# Nanobody mutations at the surface of a response regulator receiver domain

The target is a response regulator receiver domain-containing protein.

Target sequence: MYYSCAIVDDEQHAIDVLLDYIEDTHFLRLADAFDNPVDALKTISAGDQIDFLFLDIDMDGMKGTELSQHLRSKARFVIYASSHLENEVRRIDSNFECYLGKPISMKRFTGTIDKLLRLNNLPMNN

Starting nanobody, numbered sequentially along the chain: QVQLVETGGGLVQAGGSLRLSCAASGSISSIKNMGWFRQAPGKEREFVATIVLSGGRTYYADSVKGRFTISRDNGKNMVYLQMHSLKPEDTAIYYCAASKTYSLISADSYDYWGQGTQVTVSS

In silico complex, binder last:
Amino acid sequence: MYYSCAIVDDEQHAIDVLLDYIEDTHFLRLADAFDNPVDALKTISAGDQIDFLFLDIDMDGMKGTELSQHLRSKARFVIYASSHLENEVRRIDSNFECYLGKPISMKRFTGTIDKLLRLNNLPMNN
Amino acid sequence: QVQLVETGGGLVQAGGSLRLSCAASGSISSIKNMGWFRQAPGKEREFVATIVLSGGRTYYADSVKGRFTISRDNGKNMVYLQMHSLKPEDTAIYYCAASKTYSLISADSYDYWGQGTQVTVSS
């Protein structure tokens, strides 16, 4: 059993970091990754539900908080991955599950995932 | 305005190897990644592998990890799929695809497609 992940971030390096972390986390599986929020909206809306949606906030064409609202029913957990401070993100969107401040370490990535699973009584298969 | 041409398909016995090639031409400077999809009769098109042209990162479907290798030439206009340890379930039409955006798995995110090359793996 594993949990599906999607990544939306207009910076390739930021996507690559999360891809490495997902690949190193055996109970996670990539559903897809996008550098374009319009592509992400179209594809994710048409697809199966996703467990973890990692969103950058500042993207050309559509902000991640805007994308999150369109995709609320398709993602179990929305995690903002941002260079902004957490309190700045909460002023923009006070209703998100988790925040990962860039640069993201493996420790904070896994800690965030484990916390969300634990708080929601979901299994962690090591 | 990007054209993709696949070559290298054919008939091979189980356990054998094939190498597929994809030549890209036209407005290729706009392409961020290239990949391979396949479609077996009666099934939906499925992701096989992709390579991000900037940096060379590769990503593979679980069903082909360890058996298939995607690579590119130095000129950025040829992409290869080296297939080893082929199984009858690898039988499909293999399509080369390219995207103007960073896109890995979903076929809907790929902008350009080749006509496909048949790979048939006999037992």

All structures and binding effects described here are inferred by computation, and none has been observed experimentally.

## The middle of CDR3

The predicted interaction with the target suffers greatly in the Y102H mutant. In the starting design, which serves as the reference, the CDR3 residue Tyr102 packs against the target's Gln12, Ile15 and Asp35, hydrogen-bonds to Asp16, and forms backbone hydrogen bonds with Asp35. The mutant cannot be placed reliably on the target, so its contacts are unknown. The smaller, more polar histidine ring may be a poor cover for the surface around Ile15.

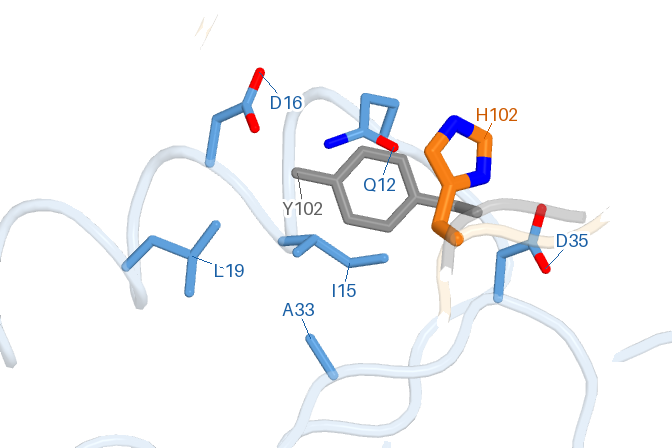
Y102H near target Gln12, Ile15, Asp16 and Asp35, with the old side chain in gray, the new one in orange and target residues in blue. These views use one predicted model apiece and draw its polar contacts as dashes; a bond that most other predictions lack is treated as absent in the text.

Our calculations indicate that L104Y disfavors complex formation. The binder's Leu104 rests on target Leu19, in a helix, and Ala33, in a strand. Tyrosine keeps both contacts and adds a backbone hydrogen bond to Asp32, so the contacts alone do not explain the decline. This nonpolar patch may accommodate leucine more easily than a larger ring with a polar tip. Leu104 is retained.

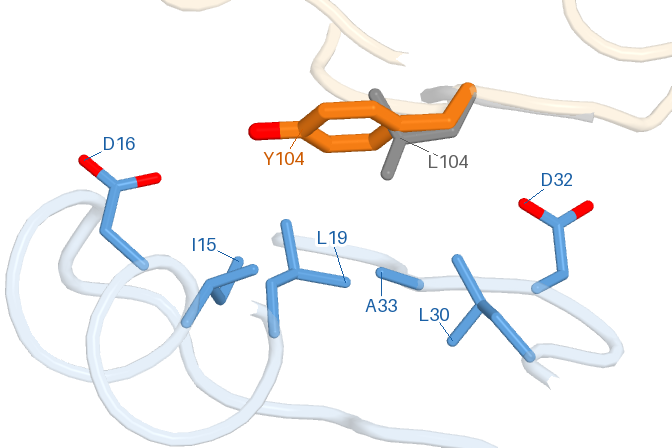
L104Y with target Leu19, Asp32 and Ala33 among the surrounding residues.

Checked in silico, I105Y looks like a major downgrade. The binder's Ile105 lies against the target strand residues Leu30 and Asp32, and its backbone hydrogen-bonds to Asp32. No dependable binding geometry emerges with tyrosine. One interpretation is that a compact, branched side chain fits here, whereas a long aromatic one displaces the loop from the strand.

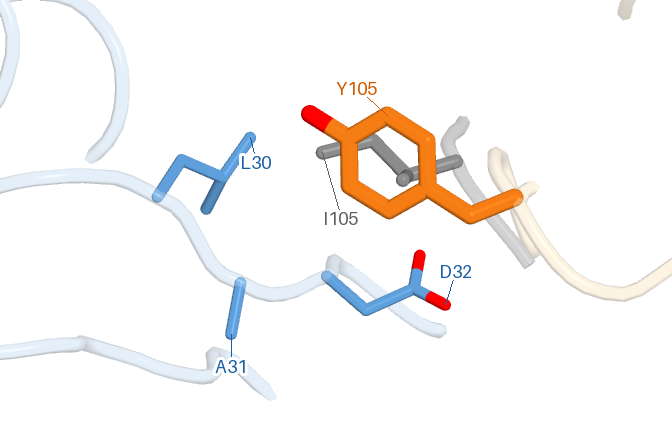
I105Y beside target Leu30, Ala31 and Asp32.

With Y102F in place, the binder is predicted to bind about as well as the reference. Phenylalanine lacks the tyrosine hydroxyl, and the hydrogen bond to target Asp16 disappears. The ring still packs on Gln12, Ile15 and Asp35, now also touches Ala33 and Phe34, and backbone hydrogen bonding to Asp35 partly survives. This suggests that the six-membered ring matters more than its hydroxyl. With no clear gain, the reference keeps Tyr102.

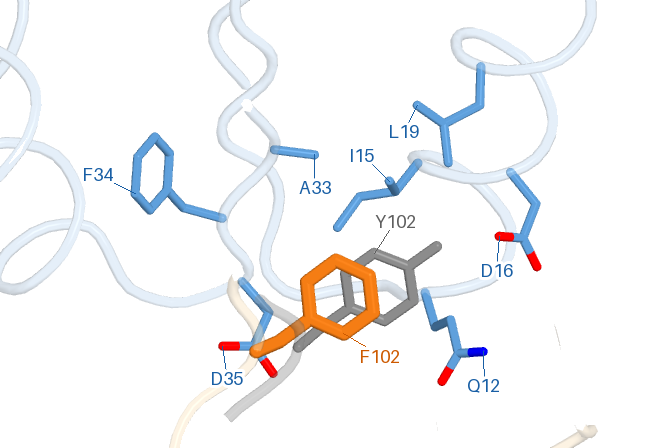
Y102F among target residues including Gln12, Ile15, Ala33, Phe34 and Asp35.

## CDR2 and the CDR3 contacts around Asp32 and Asp39

Introducing R57H yields a weaker predicted binder. Arg57, in CDR2, forms salt bridges with Asp16 and Asp20 on the target helix and packs against Leu19. Histidine touches Asp16 and hydrogen-bonds to Asp20, but loses the salt bridges and the Leu19 contact. Elsewhere, the binder's Ser54 gains a hydrogen bond to Gln12, while its Ile105 stops packing on Asp32. A shorter, mostly neutral side chain probably cannot replace arginine's charge on this acidic face, and the mutation is dropped.

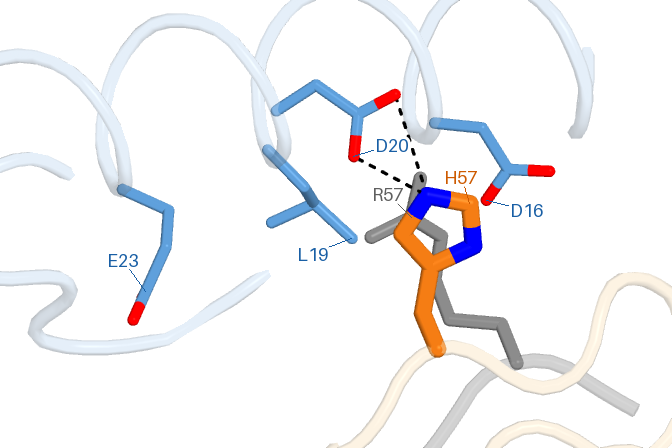
R57H facing target Asp16, Leu19, Asp20 and Glu23.

The modelled interaction benefits from S106T. The CDR3 residue Ser106 contacts the target only through a backbone hydrogen bond to Asp32. Threonine preserves that bond, hydrogen-bonds to Asp32 through its side chain as well, and packs on target Thr43. Nearby in the binder, Ser103 gains a hydrogen bond to Asp32, and Thr101 exchanges its hydrogen bond to Asp39 for a packing contact. The added methyl group plausibly fills space beside Thr43 and helps orient the hydroxyl. This mutant becomes the reference.

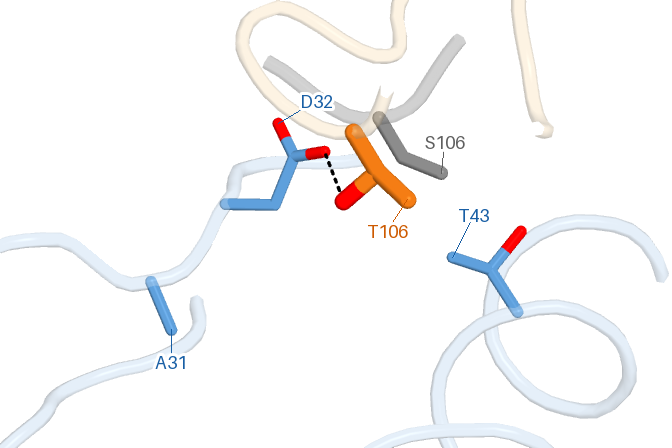
S106T next to target Ala31, Asp32 and Thr43.

According to the calculations, T101R favors complex formation. The binder's Thr101 packs on Asp39 in a target helix, and arginine maintains this contact while bringing its positive charge close to the like-charged Lys42. No salt bridge appears in the model, so the contacts do not fully account for the gain. General electrostatic attraction to Asp39 and the acidic surface around it may outweigh repulsion from Lys42. The reference now carries S106T+T101R.

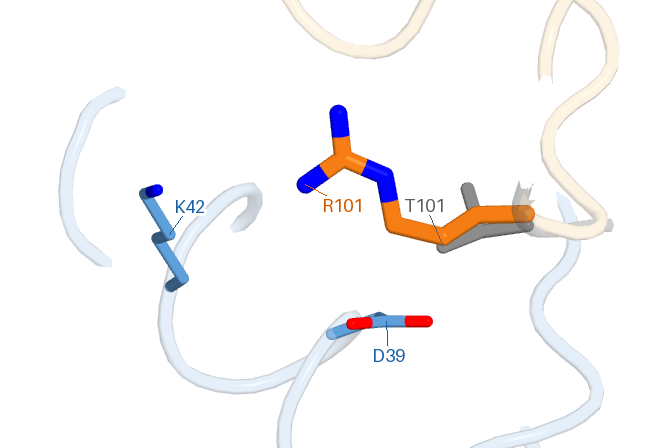
T101R alongside target Asp39 and Lys42.

In silico, S103N appears to be a downgrade. In the reference, the CDR3 residue Ser103 hydrogen-bonds to target Asp32 and packs on Phe34. Asparagine keeps the Phe34 contact but loses the hydrogen bond. Although its amide is a capable donor, it extends farther from the backbone, and the site probably suits the short reach of a serine hydroxyl. Ser103 stays.

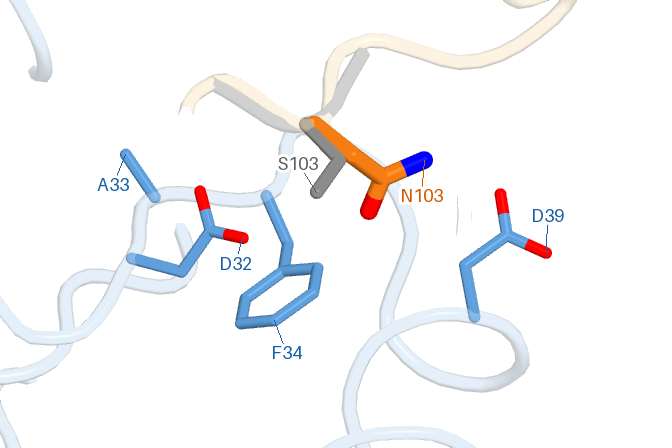
S103N near target Asp32, Ala33, Phe34 and Asp39.

The binder carrying R57W is expected to bind much less well. Besides its salt bridges and Leu19 packing, the reference Arg57 hydrogen-bonds to the backbone of target Asp16. Tryptophan packs on Asp16 and Leu19 and hydrogen-bonds to Asp16, but forms no salt bridge and loses Asp20 altogether. CDR3 contacts also change: Leu104 leaves Leu19, Arg101 gains a hydrogen bond to Thr43, and Tyr102 gains hydrogen bonds to Gln12 and Asp39. These additions do not compensate. As with histidine, the missing positive charge is a likely cause, and the bulky indole may also disturb the neighboring loop.

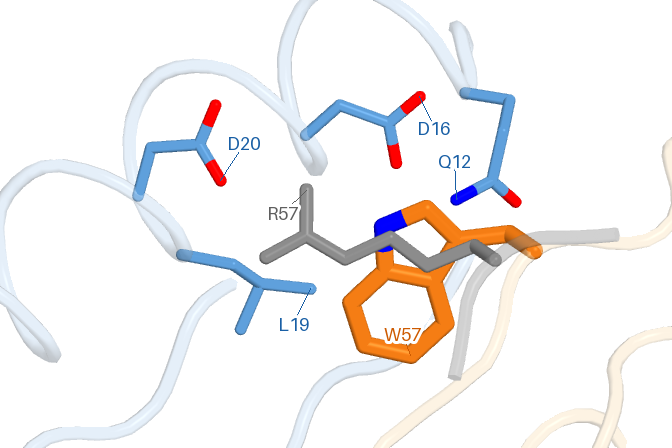
R57W against target Gln12, Asp16, Leu19 and Asp20.

Substituting S103Y leaves a far weaker binder in the predictions. The small Ser103 side chain contacts target Asp32 and Phe34, whereas the tyrosine mutant gives no trustworthy complex to inspect. Tyrosine also has a hydroxyl, but holds it at the far end of a rigid ring. Together with the asparagine result, this suggests that the binder has little room for a larger residue here.

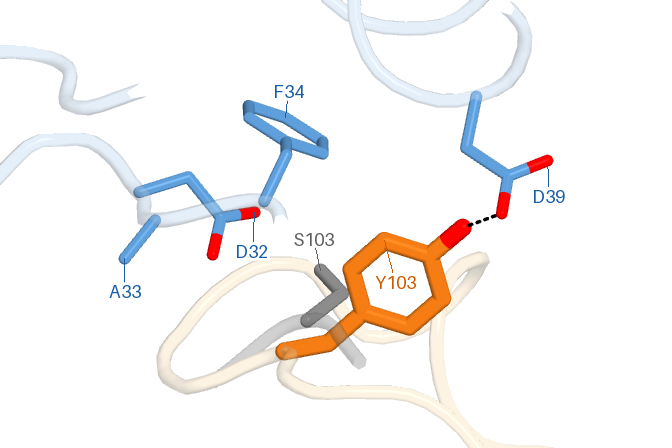
S103Y in the vicinity of target Asp32, Ala33, Phe34 and Asp39.

The computed interaction suffers when the reference acquires R101S. Serine, like arginine, packs on target Asp39, and it removes the close approach of like charges at Lys42. The only other change is new packing between the binder's Arg57 and Asp16. Since relieving the apparent repulsion brings no net benefit, arginine's charge or length seems to be worth more than it costs, consistent with its advantage over threonine.

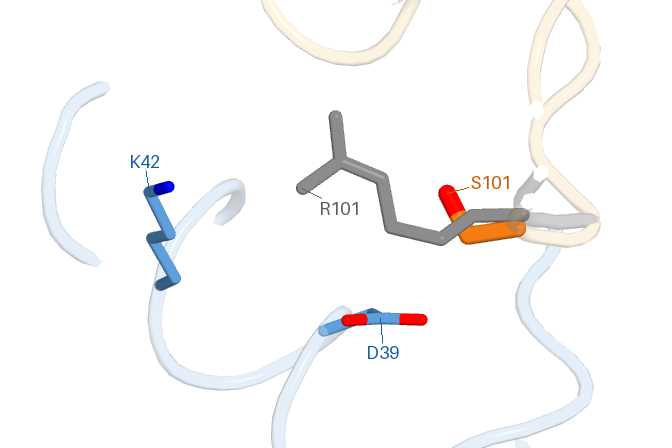
R101S beside target Asp39 and Lys42.

The calculations indicate that R101E strongly disfavors complex formation. Glutamate still packs on target Asp39, but now places a negative charge next to that carboxylate, and it forms no salt bridge with Lys42. At binder position 101, the positive residue thus fares best, the neutral ones less well and the negative one worst. This order suggests that Asp39 has more influence on the local charge preference than Lys42 does. Arg101 is kept.

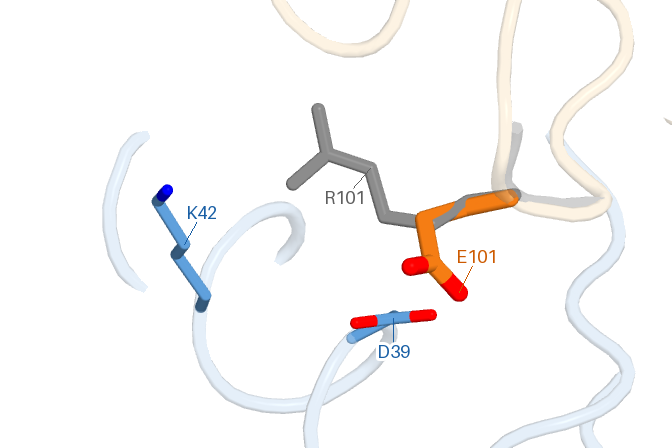
R101E with target Asp39 and Lys42.

## CDR3 packing on the strand and around Ile15

Evaluated computationally, I105W amounts to a severe downgrade. In the present reference, the binder's Ile105 packs along target Leu30, Ala31 and Asp32 and retains its backbone hydrogen bond to Asp32. Tryptophan, like tyrosine before it, leaves the position of the binder uncertain. Hydrophobicity alone is apparently insufficient, and a broad ring may prevent the close approach that the backbone bond requires.

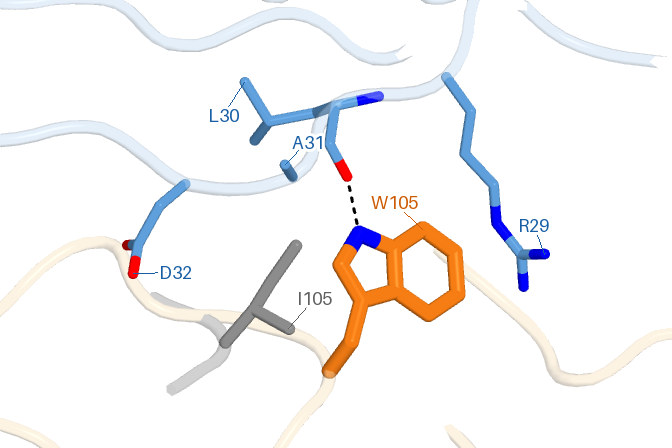
I105W next to target Arg29, Leu30, Ala31 and Asp32.

With Y102M, the binder is predicted to hold the target less tightly. The reference Tyr102 now interacts through packing alone, covering target Gln12, Ile15, Ala33, Phe34 and Asp35. Methionine reaches only Ile15 and Asp35. In CDR2, the Arg57 salt bridge to Asp16 also gives way to simple packing. A narrow, flexible chain probably cannot span this surface as a flat ring does.

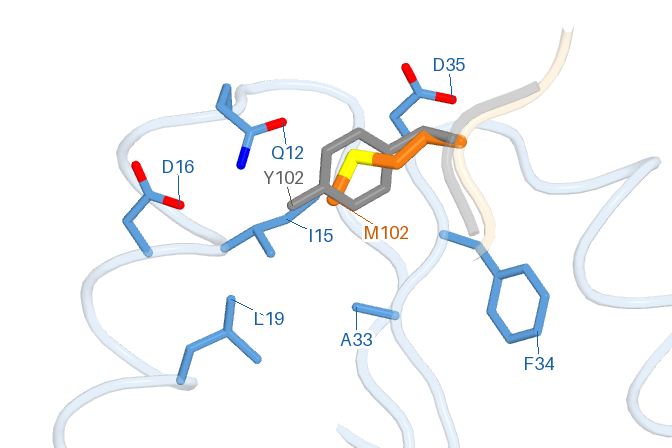
Y102M among target residues including Gln12, Ile15, Ala33, Phe34 and Asp35.

Swapping in Y102V produces a binder with lower predicted affinity. Valine forms backbone hydrogen bonds with target Asp35 and packs on it, but loses tyrosine's contacts with Gln12, Ile15, Ala33 and Phe34. The binder's Arg101 gains a salt bridge to Asp39, while its Arg57 again trades the Asp16 salt bridge for packing. Valine seems too short to cover the site, and the new polar contacts do not make up the difference. Tyr102 remains in the reference.

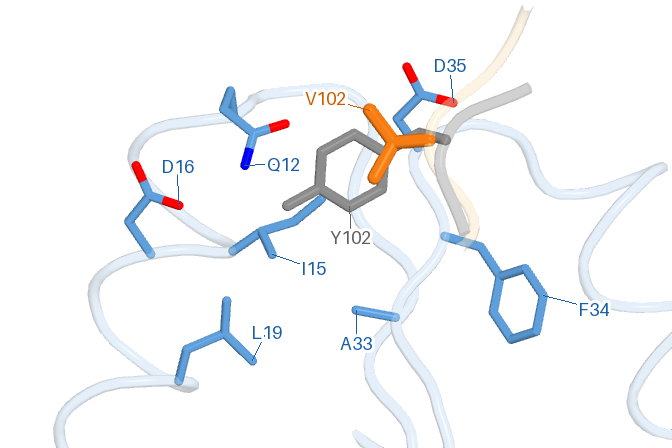
Y102V with target Gln12, Ile15, Phe34, Asp35 and neighboring residues.

The predicted interaction deteriorates sharply with I105S. Serine removes most of the nonpolar surface that the binder's Ile105 lays against target Leu30, Ala31 and Asp32, and the mutant has no reliably modelled binding mode. Because both a small polar residue and large aromatics fare badly, this position appears to need hydrophobic bulk of about isoleucine's size and shape.

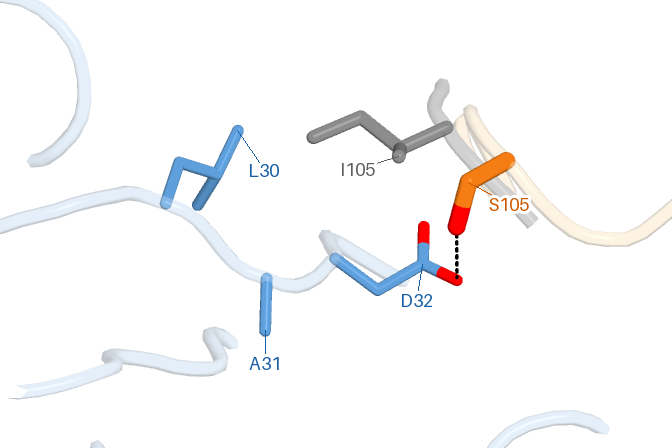
I105S beside target Leu30, Ala31 and Asp32.

## The complete interface

The best design overall carries T101R+S106T. It is predicted to bind far better than the starting nanobody, although its modelled interface is only moderately certain.

Final sequence: QVQLVETGGGLVQAGGSLRLSCAASGSISSIKNMGWFRQAPGKEREFVATIVLSGGRTYYADSVKGRFTISRDNGKNMVYLQMHSLKPEDTAIYYCAASKRYSLITADSYDYWGQGTQVTVSS

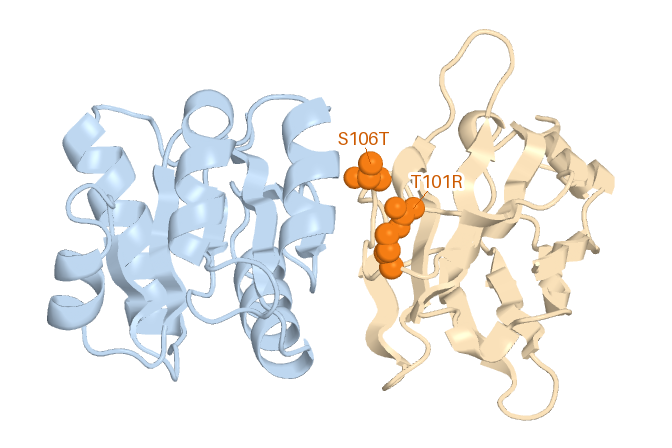
The whole final complex, with the target in pale blue, the binder in pale orange and the side chains that differ from the start as orange spheres.

The predictions favor a binder whose CDR3 fits closely along the target from Leu30 to Asp35. Position 102 does best with a six-membered aromatic ring, tyrosine or phenylalanine, spread over Ile15 and its neighbors. Leucine at 104 suits Leu19 and Ala33, and isoleucine at 105 suits Leu30 and Ala31. Small hydroxyl residues, serine at 103 and threonine at 106, hydrogen-bond to Asp32, with threonine also packing on Thr43.

Around this core, the predictions favor arginine at 57, facing Asp16 and Asp20, and at 101, beside Asp39. The modelled salt bridges from binder Lys32 to target Asp35 and from binder Asp62 to target Arg29 persist, as does Tyr59 packing on Glu23 and Leu30, but these positions are untested. The changes to avoid, by these calculations, are large rings at 103, 104 or 105, asparagine at 103, serine at 105, histidine or nonaromatic residues at 102, loss of either arginine, and a negative charge beside Asp39.